# Shaping a minibinder for an ADP-ribosyl cyclase from Linum tenue

The target was an ADP-ribosyl cyclase/cyclic ADP-ribose hydrolase from Linum tenue, possibly a single domain of the enzyme.

Target sequence: MLSIVVLSGGYASSEYCLDELVKIMNCRKENGHRVFPVYYKVSPDDDVADPASSGVYKADLDRHKRRHSYDRVATWIHALRSISHISGWVVTDHT

Starting minibinder, 79 residues: GLVKVRIYLFYEDDEELEKLKEFFKKKGIPLNFRAEDESFKGSVNVKYRSIPLEDKYFGIIEMEIPESVVKKLEKEIKQ

Predicted structure:
């Protein structure tokens, strides 16, 4: 089983998408599922690895912090950080 | 052999979905969607539960692709 996850700029806008990412990363950890990220016009290092600090997901995560528990948002941030360490396709306007 | 693949997409409209389909087609993964679930807009090759997100969509596509395509993807990342 291979999971290809397209991380676009709007991915973190939805609690549903973030919950699915958590499930994907748990399956990778528990079952050895392979995960293949596509960083679609986002940077794994600048946007995804520390998403609450800066980058394209910060505004969405700030909104989630106002609407959801600390633990739930922390779980989403952990999942994003975890996937950012996986090598994948980086798609830019110049590639 | 064939590898079972799940592809997770966030998209807002048909134009964005078509751009994503073209991206995957160039990588050797032609996405053939069929509308077999009322939760999906467009065509899905394999039936899968999906959730509409207001005016946006989160698509989950399950398909089988040749192992040679997977190996080609892995080679491109390791360049």

The site comprised target strands bearing L2 to V6, R34 to Y40, W89 and V91, along with nearby loops and helical residues such as Y11, Y16 and C17. The binder's first strand formed backbone hydrogen bonds with target L2, I4 and V6, and its two helices lay against neighboring side chains.

None of these binders was made or assayed, so all structures and binding effects are predictions. Each trial mutated the binder and compared it with the parent, the best design up to that point.

## Trial 1

K19->E with F23->L was predicted to leave binding about the same. In the binder's first helix, E19 gained a salt bridge to target K41 and a hydrogen bond to target Y40, while L23 exchanged target V38 for Y40. Exposed polar pairs compete with water, which may have limited their value.

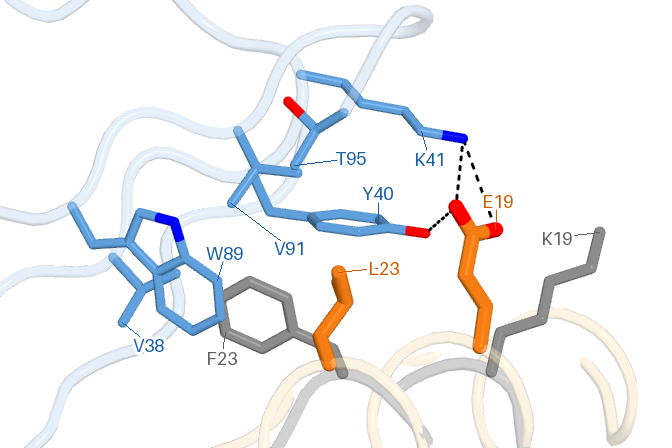
K19->E and F23->L near target V38, Y40, K41, W89 and V91, with old side chains gray, new ones orange and target residues blue. Each close-up shows one of several predicted models, with close polar atoms joined by dashes; a bond that most other predictions lack is treated as absent in the text.

## Trial 2

K4->A with I77->V made little difference to predicted binding. A4 lost contact with target M1 but kept its strand hydrogen bond to target L2, which needs only the backbone. In the second helix, the shorter V77 no longer reached target W89.

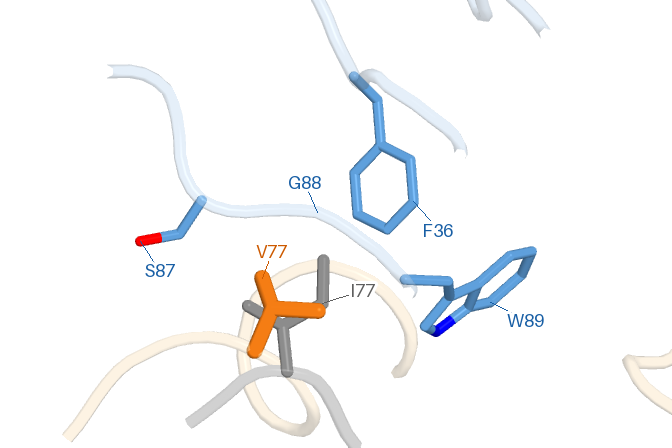
I77->V beside target F36, S87, G88 and W89.

## Trial 3

I7->M with F23->L was predicted to be roughly neutral. M7 still lay against target I4. L23 gained target Y40 and gave up V38 and W89, but binder F24 picked up both, perhaps compensating.

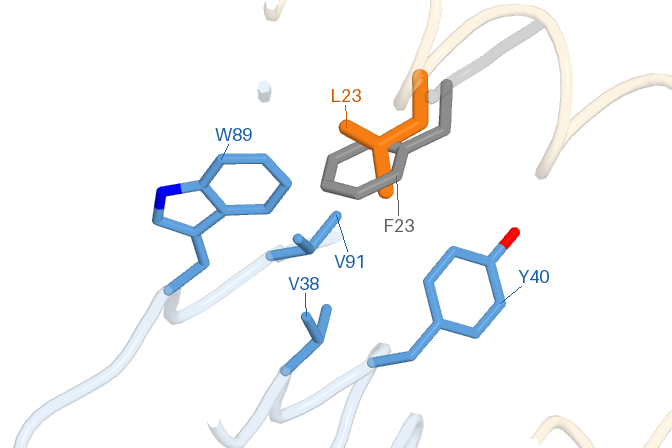
F23->L among target V38, Y40, W89 and V91.

## Trial 4

G59->A with I77->A was predicted to improve binding, and this design became the parent. A77 kept target F36 and G88 while releasing S87 and W89, and binder R49 gained target Y16. Position 59, in the third strand, made no lasting target contact.

A small residue at 77 may have let the helix sit more comfortably, or replacing flexible glycine may have steadied the strand. The two effects could not be separated.

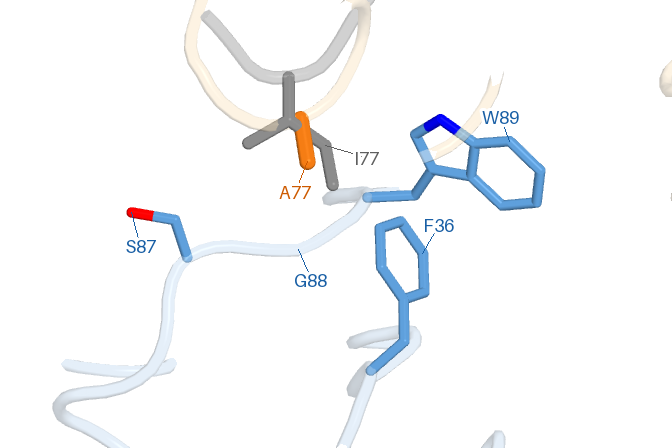
I77->A beside target F36, S87, G88 and W89.

## Trial 5

K4->Q with F10->Y left predicted binding essentially unchanged. Q4 kept the lysine's contacts. Y10 still nestled against target G10, Y11 and C17, adding a hydrogen bond to target S13 but losing a backbone bond to S8. Binder R49 also left target Y16.

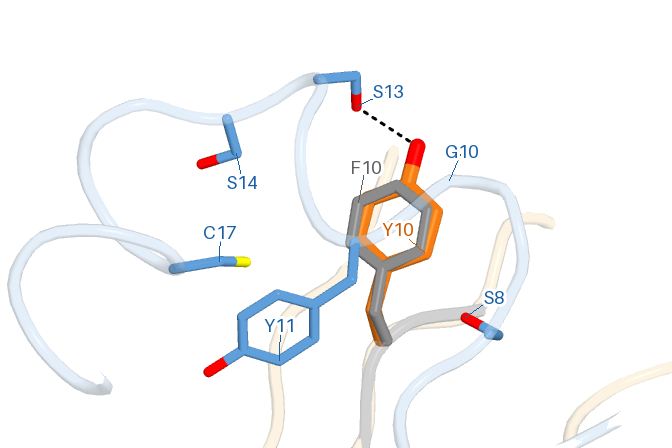
F10->Y near target S8, G10, Y11, S13 and C17.

## Trial 6

L9->K with L73->R was predicted to impair binding severely. K9 still touched target V6, but R73, in the second helix, lost target F36 and kept only W89. Binder F10 lost its bond to target S8, and binder L20 left target Y40. Both mutations put charge against nonpolar surface, so either could have been costly.

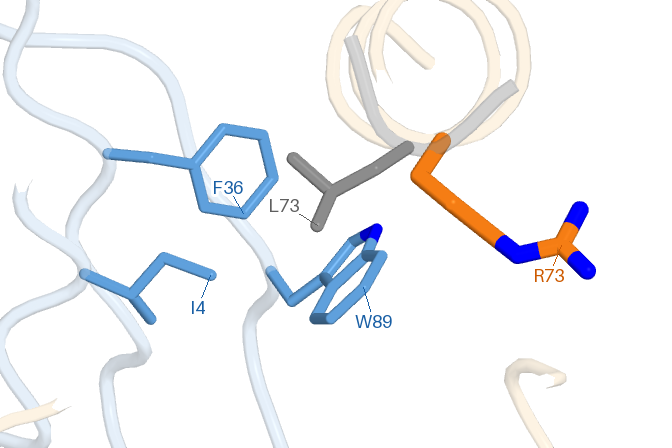
L73->R beside target I4, F36 and W89.

## Trial 7

V5->M with L73->F had little predicted effect on binding. F73 kept target F36 and W89, reached I4 and made a backbone hydrogen bond with W89. M5 and binder V70 both lost target L2. The patch apparently accepted a larger hydrophobic group, without a net gain for the pair.

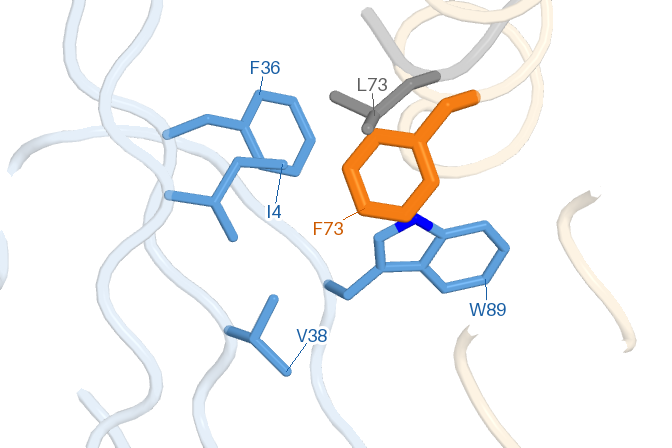
L73->F among target I4, F36, V38 and W89.

## Trial 8

F23->L with K27->V was predicted to improve binding, and both mutations joined G59->A and I77->A in the parent. L23 traded target V38 for Y40 while keeping W89 and V91. V27, like the lysine, lay against target W89. Binder L73 now reached target I4, and binder E76 rested on W89.

A compact nonpolar residue may suit the tryptophan better than a charged one. The earlier neutral pairs containing F23->L pointed toward K27->V, although it was never tried alone.

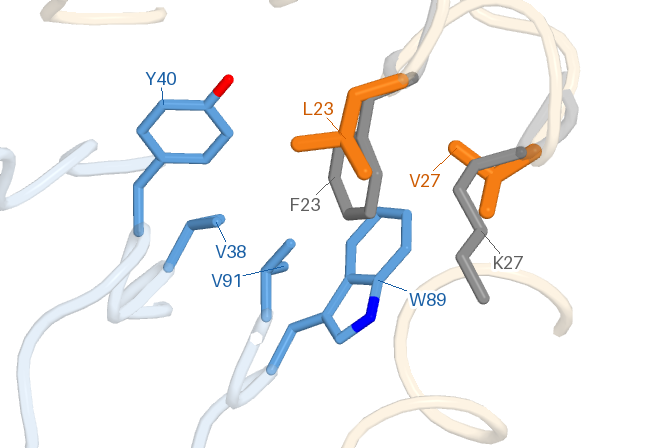
F23->L and K27->V near target V38, Y40, W89 and V91.

## Trial 9

K19->F with L73->N was predicted to impair binding sharply. F19 removed a positive charge near target K41 and settled against Y40 and V91. However, N73 lost target I4 and only grazed F36 and W89, while binder L23 left Y40. A short amide was probably a poor filler for the leucine's nonpolar space.

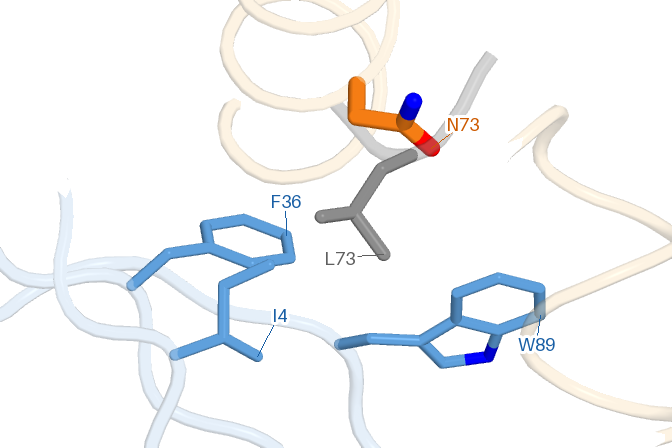
L73->N beside target I4, F36 and W89.

## Trial 10

L20->I with E76->K was predicted to preserve binding at about the parent's level. I20 kept target Y40, and K76 kept target W89. The tolerated charge reversal suggested that position 76 met the ring mainly through its side-chain carbons.

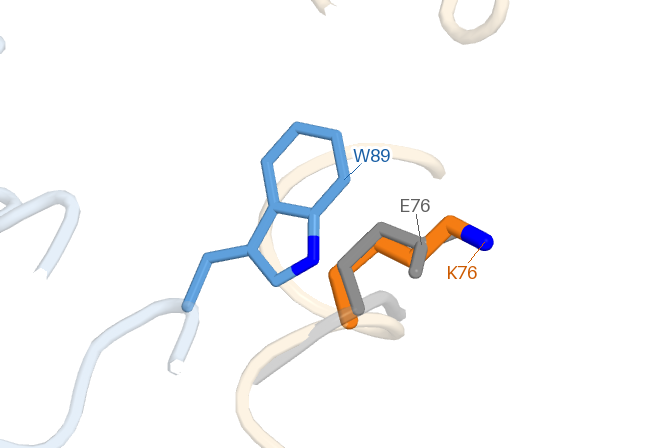
E76->K beside target W89.

## Trial 11

For D55->N with E76->K, predicted binding hardly moved. Loop position 55 had no persistent target contact in either form, and K76 again lay on target W89. Making the binder more positive at these positions brought no evident benefit.

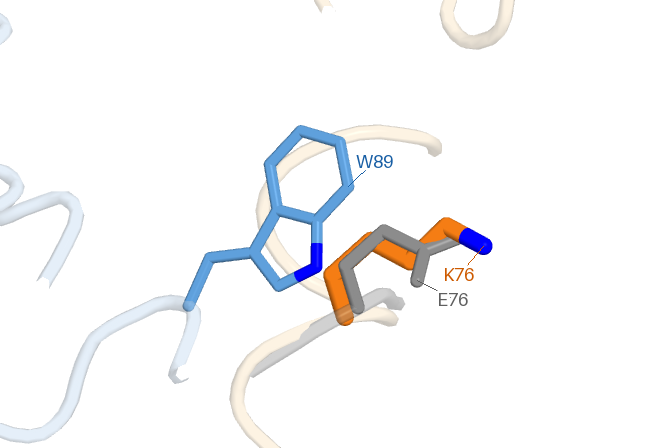
E76->K next to target W89.

## Trial 12

I7->V with L73->Q was predicted to impair binding. V7 retained target I4, whereas Q73 lost I4 and W89 and merely brushed F36. Binder L23 also lost target V91, and binder E76 lost W89. The polar residue at 73 seemed the likelier cause, since the strand mutation was conservative.

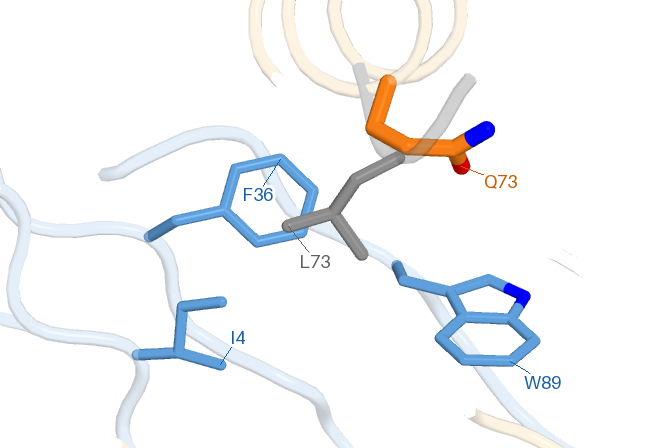
L73->Q beside target I4, F36 and W89.

## Trial 13

K19->E with L20->I produced no clear change in predicted binding. E19 replaced a like-charge encounter with a salt bridge to target K41 and hydrogen-bonded to target Y40, which I20 still touched. As in trial 1, attractive charge pairing did not yield a better design.

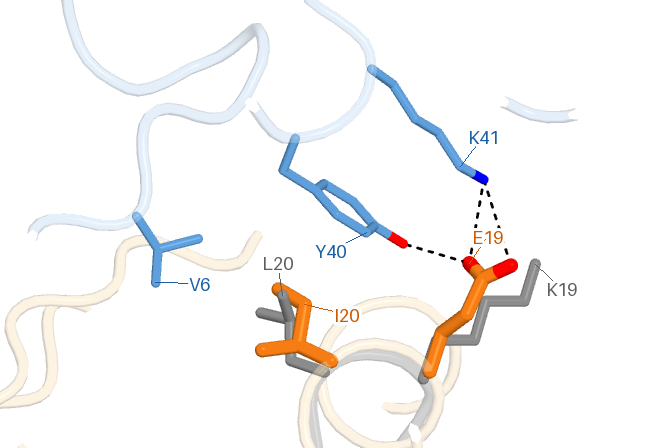
K19->E and L20->I near target V6, Y40 and K41.

## Trial 14

S39->E with S43->P was predicted to be about neutral for binding. Both were binder loop positions without sustained target contact before or after, which probably explained their tolerance of a charge and a rigid proline.

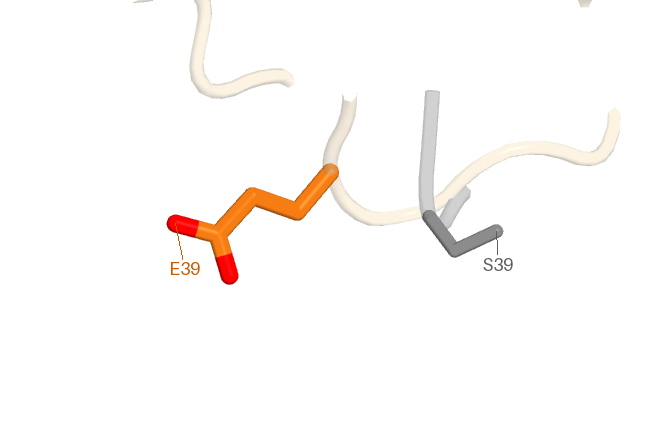
S39->E, with no target residue close enough to be drawn.

## Trial 15

I7->M with L73->Y was predicted to impair binding greatly. M7 kept target I4, while Y73 kept F36 and W89 but lost I4. Binder E76 also left target W89. Because M7 and F73 had each been tolerated in earlier parents, the tyrosine hydroxyl was the main suspect: it may have been too polar or bulky for this space.

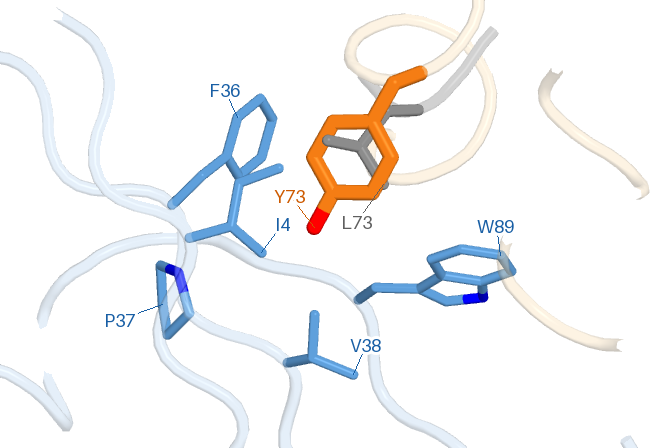
L73->Y among target I4, F36, P37, V38 and W89.

## Trial 16

K4->Q with L73->H was predicted to impair binding by a wide margin. Q4 preserved the contacts with target M1 and L2, as it had in the neutral trial 5. H73 retained only target W89, losing I4 and F36. A polar ring apparently could not stand in for a hydrocarbon side chain.

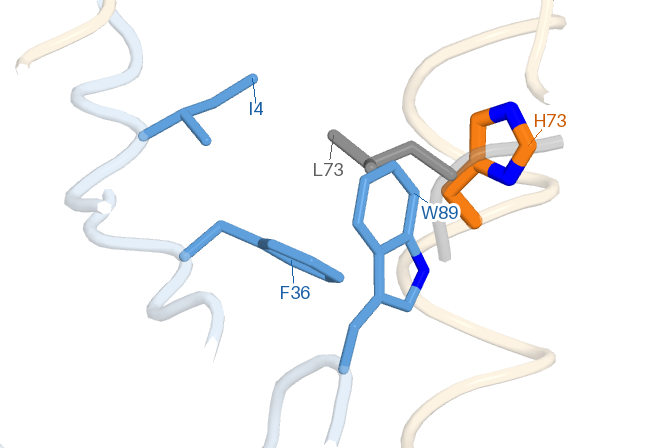
L73->H beside target I4, F36 and W89.

## Trial 17

V5->A with K56->V left predicted binding near the parent's. A5 lost target I4 and only skimmed M1 and L2, while V56, in the third strand, gave up a faint contact with target S13. Neither original side chain appeared essential.

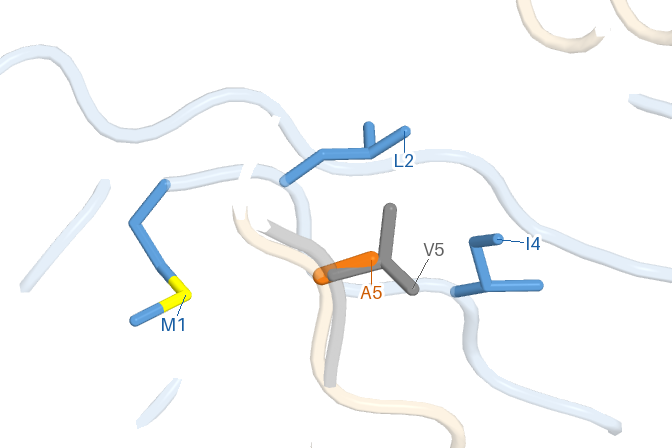
V5->A near target M1, L2 and I4.

## Trial 18

L20->I with E22->K scarcely altered predicted binding. I20 again met target Y40. Position 22, also in the first helix, stayed clear of the target, so its charge probably mattered little.

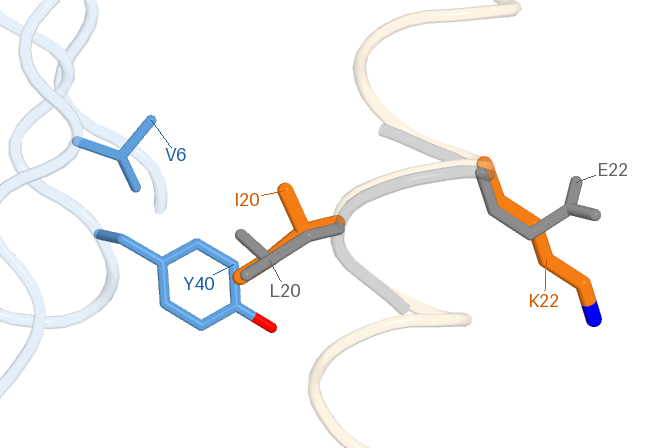
L20->I and E22->K, with target V6 and Y40.

## Trial 19

L9->Q with A77->Q was predicted to impair binding heavily. Q9 still touched target V6. Q77 formed hydrogen bonds to the backbone of target V35 and S87, but binder L73 lost target I4 and binder L23 lost target Y40. The longer glutamine may have displaced the helix, or the polar Q9 may have weakened the strand's nonpolar packing.

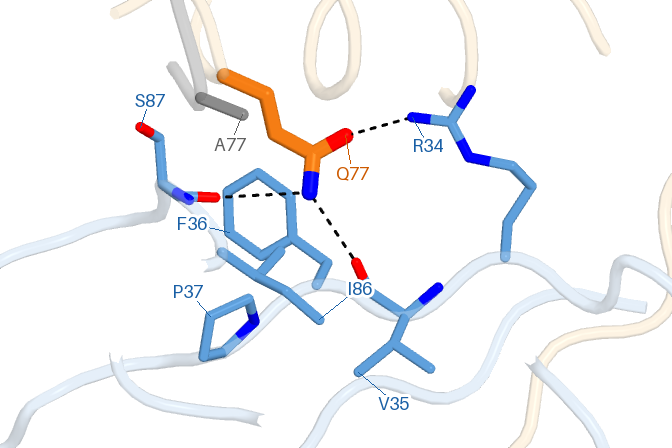
A77->Q near target R34, V35, F36 and S87, with the old binder laid onto the new pose.

## The resulting design

The best design came from trial 8 and carried F23->L, K27->V, G59->A and I77->A. It was predicted to bind better than the starting design, with a confidently modelled interface.

Final sequence: GLVKVRIYLFYEDDEELEKLKELFKKVGIPLNFRAEDESFKGSVNVKYRSIPLEDKYFAIIEMEIPESVVKKLEKEAKQ

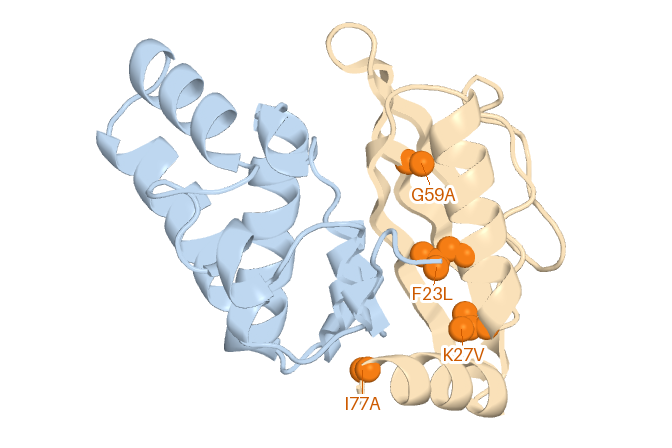
The final complex, with the target pale blue, the binder pale orange and side chains that differ from the start as orange spheres.

## What the target wants

The predictions favored strand pairing flanked by hydrophobic packing. Binder K4, R6 and Y8 supplied backbone bonds to target L2, I4 and V6, and the side chains at 4 and 5 tolerated trimming. Binder F10 and F58 covered target Y11 and C17, with tyrosine also accepted at 10. Binder F24, never varied, lay on target I4 and V6.

The clearest preference was at binder position 73, facing target I4, F36 and W89. Leucine or phenylalanine suited it, whereas every design with arginine, asparagine, glutamine, histidine or tyrosine there was predicted to bind worse. The models also favored L23 with V27 around target W89, leucine or isoleucine at 20 against target Y40, and alanine at 77 together with A59.

Lysine or glutamine at 9 and glutamine at 77 appeared only in much poorer designs and are best avoided, although their individual effects were unresolved. Charge reversals at 19, 22 and 76 offered no predicted gain, and new hydrogen bonds did not rescue a design that had lost nonpolar packing.